Side-chain recognition at the surface of an ASCH domain

A protein surface built from strands and loops poses a mixed chemical problem. Its exposed nonpolar side chains favor burial, but the backbone groups between them give up water readily only in exchange for other hydrogen bonds. A 66-residue minibinder faced such a surface on an ASCH domain-containing protein from Pseudomonadota. All structures and outcomes described here were computed predictions, and binding was never measured.

Target sequence: MLKYHGINHKGHTMKYQALSILKPAVDLILDGKKNIEIRSWLPPEIPMKNVVIVQNQKYLSSDEDIDDGIALAIVDFTEFKIWTKNDYNDSDPSIRLGRTWKEGYFTWKIENIRRLTKPIRCKAMKGIYQLDLNDIELV

Starting binder: NHDNISDDDNEDTSGGSPNMRRLGRQAKERRRNGWSPAVVELLLRAILVQFPDQAAEYARRYRLRQ

Structure prediction before any mutation:
């Protein structure tokens, strides 16, 4: 019997919410060095569970923009808060990636990171979107 | 004005600062579209906390209907 890690079933199409994150921020998240996403917007309902993280390369400015993406992990976004100046000042400078503090942003706390054993190429889109994925195997 | 500073796909790497107009429009639109009250409340709280000088004007301009 082959060993399974996480949810994996051949022939089943599963629907996922997805969020695109630019390289290199996604690397810090997957390595556990960064446990928040900072966005100037909120999803329609909170919290969000089982969100696919799609890494992409170029900034998506309009709703019609599409980039080549790679689905790398599934996470939960569990807490949503206003991003304060104190949050910024208390953060590790090494994960700021050149970002400075500005008003009007929110932190989305990331928990329960589950990596895909095999990255899946897909389209990266703006905002929260739907992906249909088959044969996902989690580490 | 900072309307050309995008922040929606500039997750934690970089980003334009949203202006208060954008937060107000989001809150009003989402309330009318039946989005979660918790989300709408957080958007409105951000306006009150971070843009106090303009909060009364935005509350009047984007006040929900009756």
């Amino acid at each position: 019997m082959l060993k399974y890690h996480g949810i994996n079933h051949k022939g089943h199409t599963m629907k996922y919410q997805a969020l695109s994150i630019l390289k290199p921020a996604v690397d810090l998240i997957l390595d556990g060095k960064k446990n928040i996403e900072i966005r100037s917007w909120l999803p329609p309902e909170i919290p969000m569970k089982n969100v696919v993280i799609v890494q992409n390369q170029k900034y998506l400015s309009s709703d019609e923009d599409i980039d080549d993406g790679i689905a790398l992990a599934i996470v939960d976004f569990t807490e949503f808060k206003i991003w304060t100046k104190n949050d910024y000042n208390d953060s590790d400078p090494s994960i700021r990636l050149g970002r400075t503090w500005k008003e009007g942003y929110f932190t989305w706390k990331i928990e329960n990171i589950r990596r895909l054993t095999k990255p899946i190429r897909c389209k990266a889109m703006k905002g929260i979107y739907q992906l249909d994925l088959n044969d996902i195997e989690l580490v | 004005n900072h309307d050309n500073i995008s922040d929606d796909d500039n997750e934690d790497t970089s980003g334009g600062s949203p202006n208060m107009r954008r937060l107000g429009r989001q809150a009003k639109e989402r309330r009318r579209n039946g989005w979660s009250p918790a989300v709408v409340e957080l958007l409105l709280r951000a306006i009150l906390v971070q843009f106090p000088d303009q909060a009364a004007e935005y509350a009047r301009r984007y006040r929900l209907r009756q």

In the starting model, the binder's second helix lay across target L42, I46, F80, I82 and F106, with further contacts from the first helix and the loops. Each mutant was made from and compared with the template, the best design up to that point.

The first mutant carried L43Y, in the second helix, where the leucine had rested against target L42 and F106. The substitution was expected to help, and the mutant became the template. In a shifted pose, the tyrosine kept those partners, reached target W41 and hydrogen-bonded to the backbone of target L42. A ring tipped with a hydroxyl probably suited a spot where nonpolar side chains adjoined exposed backbone.

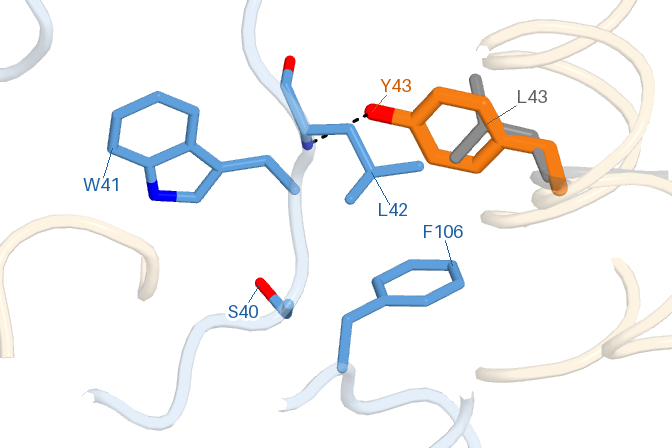
Binder L43Y beside target S40, W41, L42 and F106, with the old side chain gray, the new one orange and target residues blue. In every panel, a dashed line is a polar contact in that particular model; some don't hold up in repeat predictions, and the text doesn't count them.

D3E+V39F changed a loop aspartate that grazed target I38 and a second-helix valine nestled against target L42, E45 and I46. The pair was expected to hurt badly. The binder could no longer be placed reliably on the target. An oversized ring in the valine's space was the likelier cause, although the substitutions were not separated.

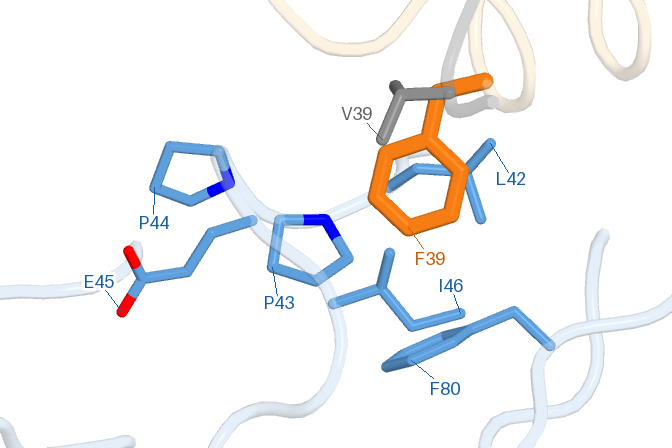
Binder V39F among target L42, P43, P44, E45, I46 and F80.

Y43D+A46G lay wholly in the second helix. The tyrosine had engaged target W41, L42 and F106, and the alanine target I82 and F106. This mutant was expected to hurt binding severely, and it yielded no dependable pose. Aspartate would bring charge to a nonpolar patch, while glycine would remove a packing methyl group and loosen the helix; either could have been responsible.

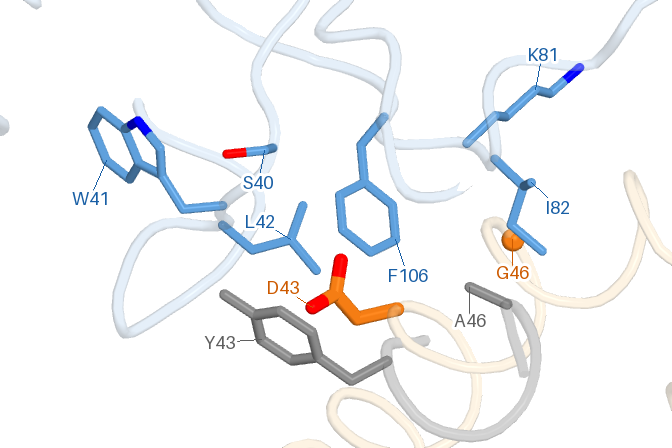
Binder Y43D+A46G laid onto the template's pose, near target W41, L42, I82 and F106.

V49F enlarged a second-helix residue that leaned on target I82. It was expected to hurt a great deal. The phenylalanine still met I82, but the binder moved, and the backbone of its I5 gained a hydrogen bond to target Y59. The ring may have fitted only by displacing the helix from a better position.

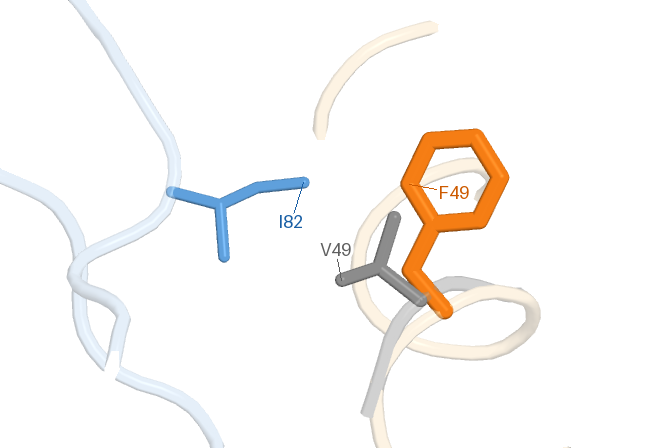
Binder V49F next to target I82.

In the binder's long N-terminal loop, I5F replaced an isoleucine with no lasting target partner. The change was expected to hurt. The phenylalanine lay against target I38, R39 and R99, its backbone bonded to target Y59, and the pose altered. These added contacts did not explain the setback, unless the movement cost more than they returned.

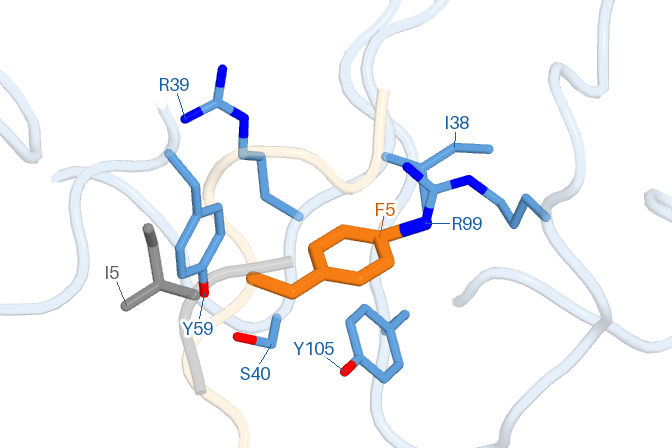
Binder I5F near target I38, R39, Y59 and R99, with the old binder laid onto the new pose.

S17T+Q50M changed a loop serine that stood free of the target and a second-helix glutamine that touched target I82 and E103 while hydrogen-bonding to the backbone of target W83 and G104. Together the substitutions were expected to hurt greatly. The threonine remained free. The methionine touched target I82 and G104 without the hydrogen bonds, and binder L42 lost contact with target I82. Removal of the glutamine amide, which can both donate and accept hydrogen bonds, was the probable cause, though it was not tested alone.

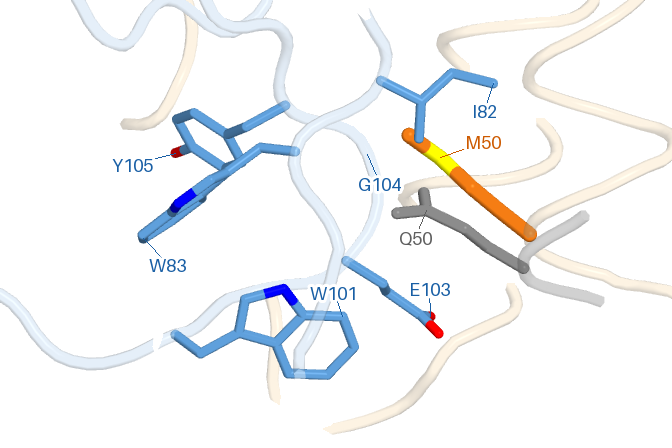
Binder Q50M with target I82, W83, E103 and G104.

H2F put a phenylalanine near the binder's N terminus, where the histidine had made no persistent contact. This was expected to hurt. The ring found target A25 and L97, while the binder shifted and its Y43 parted from target W41. A peripheral contact may have been gained at the expense of the central fit.

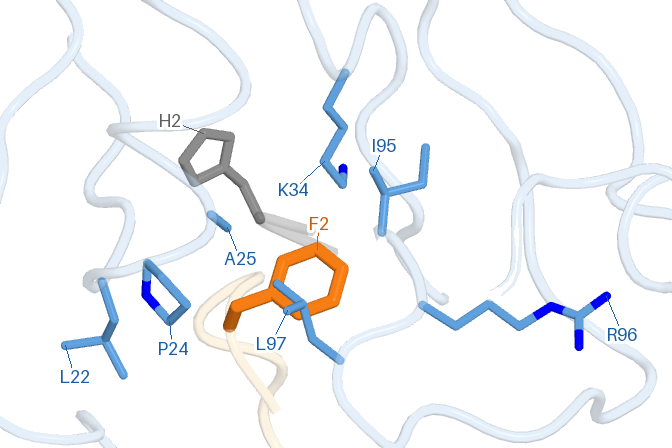
Binder H2F near target P24, A25 and L97, with the old binder laid onto the new pose.

Just beyond the second helix, F51L replaced a ring that lay against target E103. The substitution was expected to hurt sharply, and no trustworthy arrangement of the complex emerged. Perhaps the flat ring covered the glutamate's methylene groups, or braced the binder's own loop, in a way that leucine could not. The modest original contact did not explain so large an effect.

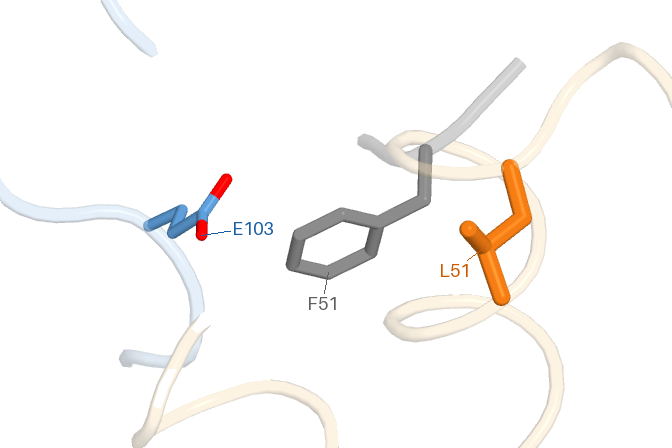
Binder F51L beside target E103.

N19A+R30A trimmed two first-helix residues. The asparagine had hydrogen-bonded to the backbone of target E103. The arginine, which bonded to the backbone of target L42 in the starting model, had no stable partner in the template. The pair was expected to help greatly and was carried forward with L43Y as the new template. Binder A19 packed against target E103, A30 stayed clear, and binder L42 left target I82 as the pose adjusted. A smaller side chain may have let the helix settle better, and alanine generally favors helices, but neither substitution could be credited alone.

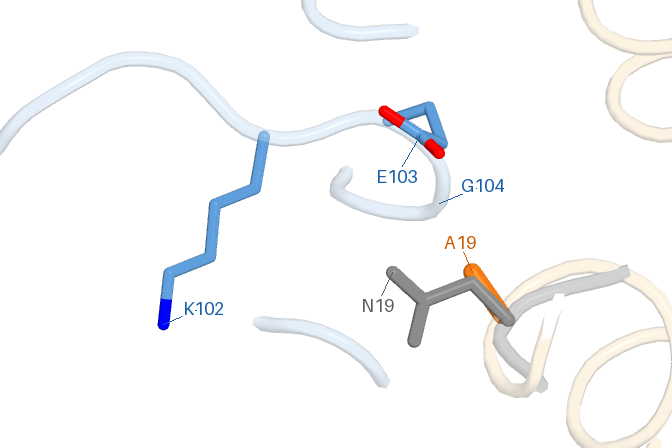
Binder N19A beside target K102, E103 and G104.

L23Y altered a first-helix leucine seated on target G104 and F106. It was expected to hurt. The tyrosine kept both contacts and added hydrogen bonds to the backbone of target G104 and Y105, in a changed pose. The new bonds apparently did not repay the cost of accommodating a larger, more polar side chain.

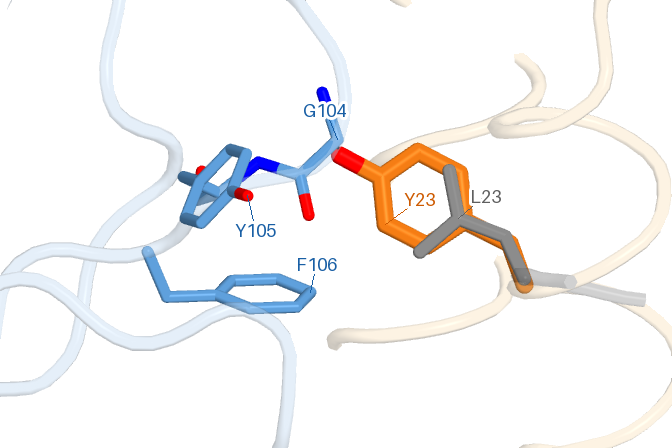
Binder L23Y against target G104, Y105 and F106.

In D3E+R22H, the loop aspartate had been hydrogen-bonded to target S40, and the first-helix arginine to the backbone of target G104. Little difference was expected from the pair. The glutamate only brushed target Y59, while the histidine bonded to the backbone of target S40 and binder Q26 lost its own bond there. These polar contacts seemed exchangeable, and the template was kept. The result also pointed to V39F as the harmful part of D3E+V39F.

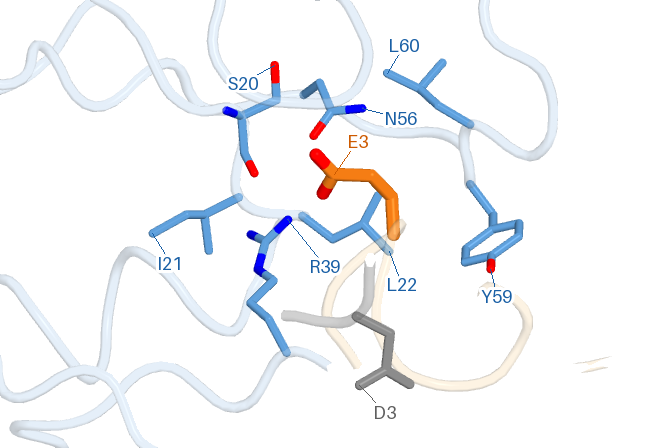
Binder D3E near target R39, N56, Y59 and L60, with the old binder laid onto the new pose.

L23D placed a carboxylate where the first-helix leucine had covered target G104 and F106. The expectation was that it would hurt severely. The binder's position became uncertain, plausibly because stripping water from a charge beside a phenyl ring is costly. Taken with L23Y, this suggested a need for a nonpolar side chain of moderate size.

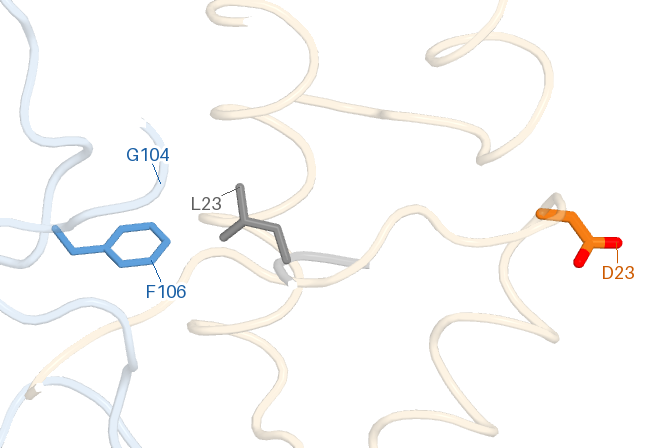
Binder L23D laid onto the template's pose, beside target G104 and F106.

H2F+W35Y changed two loop residues: the histidine, which now skimmed target R39 and R99, and the tryptophan, which lay on target P43 and P44. The combination was expected neither to help nor to hurt, and was not retained. The phenylalanine scarcely reached target Y59, and the tyrosine covered the same prolines. Aromatic faces pair well with proline rings, and either aromatic residue appeared to serve.

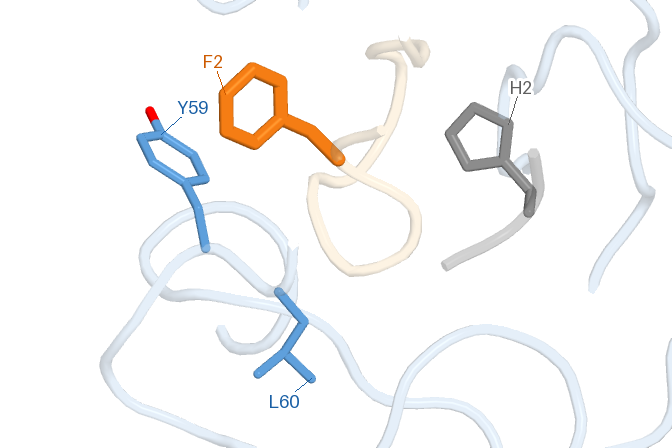
Binder H2F near target Y59 and L60, with the old binder laid onto the new pose.

V39T+E57R replaced the valine lodged against target L42, E45 and I46, along with a third-helix glutamate that had no regular target contact. Predicted binding stayed about the same, and the template stood. In a shifted pose, the threonine kept target L42 and hydrogen-bonded to the backbone of target P43 and P44; the arginine found no partner. Threonine has nearly the shape of valine, and its new bonds may have offset the lost packing.

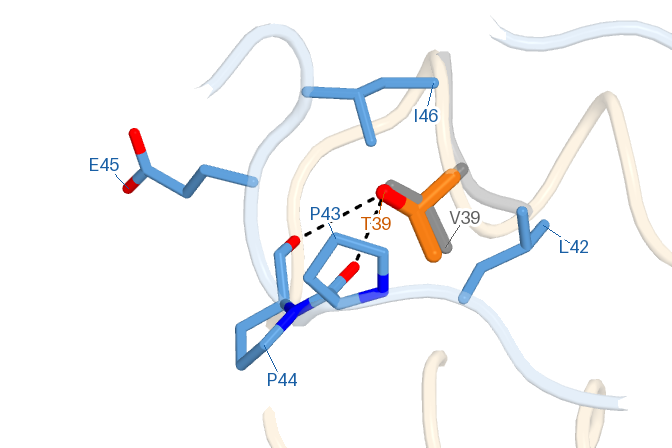
Binder V39T among target L42, P43, P44, E45 and I46.

H2F+G16M changed the histidine lightly touching target R39 and R99 and a loop glycine with no settled contact. No appreciable effect was expected. Neither new side chain held on to the target, and neither was kept. H2F had thus hurt the prediction in the earlier template but appeared tolerated in this one, as might happen on a mobile terminus.

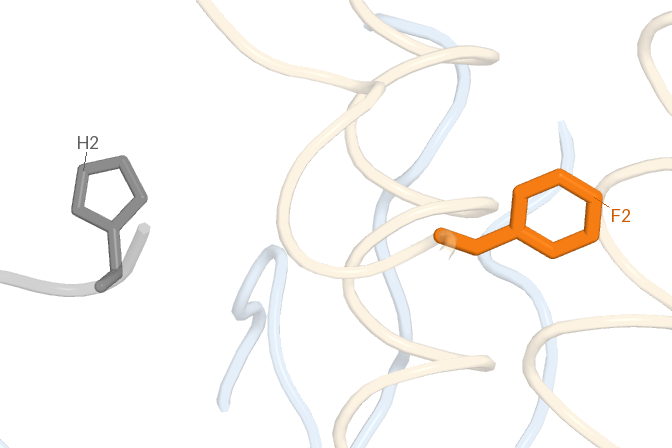
Binder H2F, with the old binder laid onto the new pose and no target residue near enough to draw.

V39H introduced an imidazole where the second-helix valine met target L42, E45 and I46. It was expected to hurt substantially. The histidine bonded to the backbone of target P43 and P44 and touched P44, E45 and I46, but the binder moved. Its S36 lost a backbone-to-backbone hydrogen bond with target P44, and its A38 came away from target I46. Since threonine had bonded to the same backbone without penalty, bulk was the likely fault, in keeping with the mutant containing V39F.

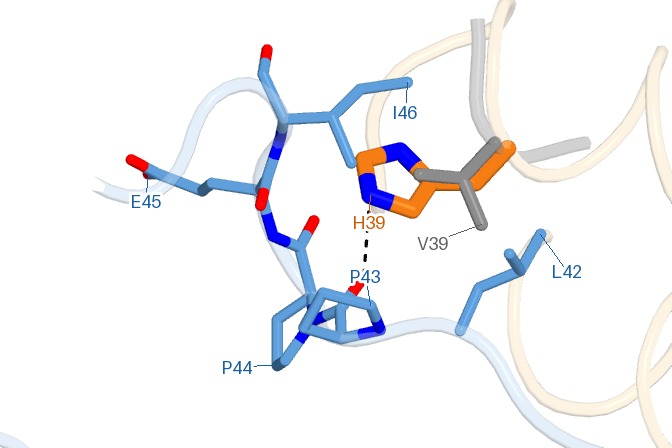
Binder V39H with target L42, P43, P44, E45 and I46.

G24L added a side chain to a first-helix glycine that had no consistent target contact. The expected effect was negligible, leaving the template unchanged. Although the pose shifted, the leucine did not engage the target either, presumably because it lay outside the binding face.

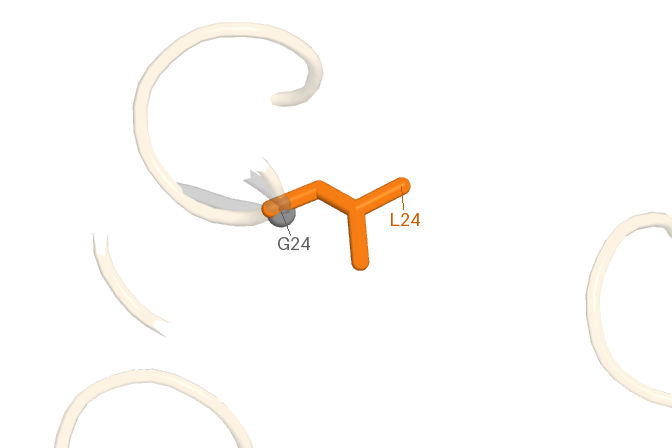
Binder G24L, with no target residue close enough to be drawn.

G16M was also made alone, at the loop glycine that lacked a target partner. It was expected to leave binding much as it was and was not adopted. The pose moved, but the methionine remained unengaged, suggesting that added nonpolar surface had nothing to pair with there.

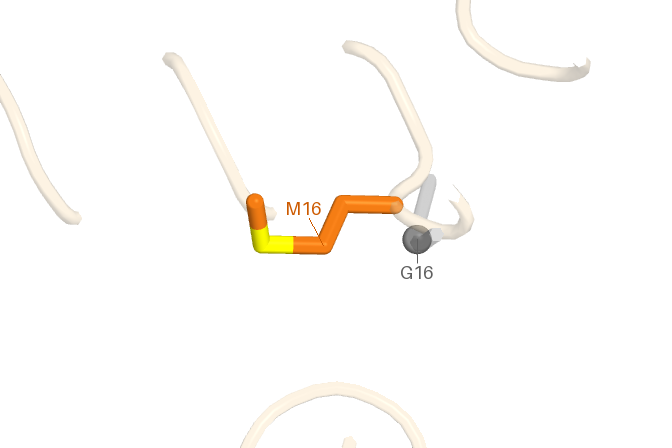
Binder G16M, with no target residue within drawing distance.

The best design overall was L43Y+N19A+R30A, which had a confidently modelled interface and was predicted to be far better than the start.

Its sequence: NHDNISDDDNEDTSGGSPAMRRLGRQAKEARRNGWSPAVVELYLRAILVQFPDQAAEYARRYRLRQ

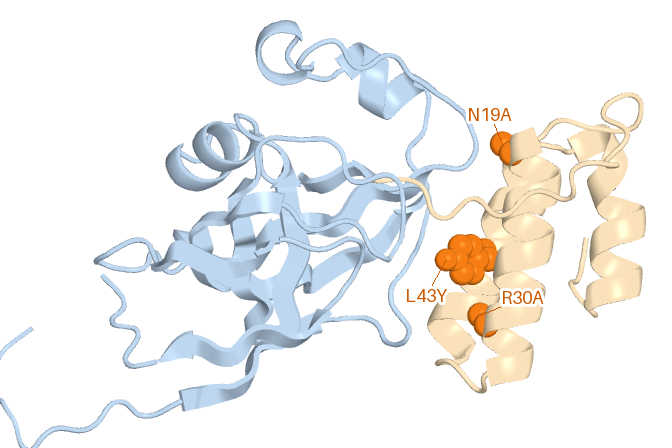
The whole final complex, with the target pale blue, the binder pale orange and the side chains that differ from the start as orange spheres.

The predictions favored a binder whose second helix covered target L42, I46, F80, I82 and F106 with closely fitted side chains while bonding to the neighboring backbone. On the binder, that meant tyrosine at 43, a small branched residue such as valine or threonine at 39, and valine over phenylalanine at 49. Glutamine at 50 and alanine at 46 were supported only by paired substitutions. Around that helix, the models favored leucine at 23, phenylalanine at 51, an aromatic ring at 35 over the target's prolines, and alanines at 19 and 30 taken together.

The predictions disfavored rings at binder positions 23, 39 and 49, negative charge facing target F106, and probably the loss of the amide at 50. Nonpolar additions to the binder's N-terminal loop brought no expected gain, and new hydrogen bonds appeared worthwhile only when the side chain that carried them also fitted its space.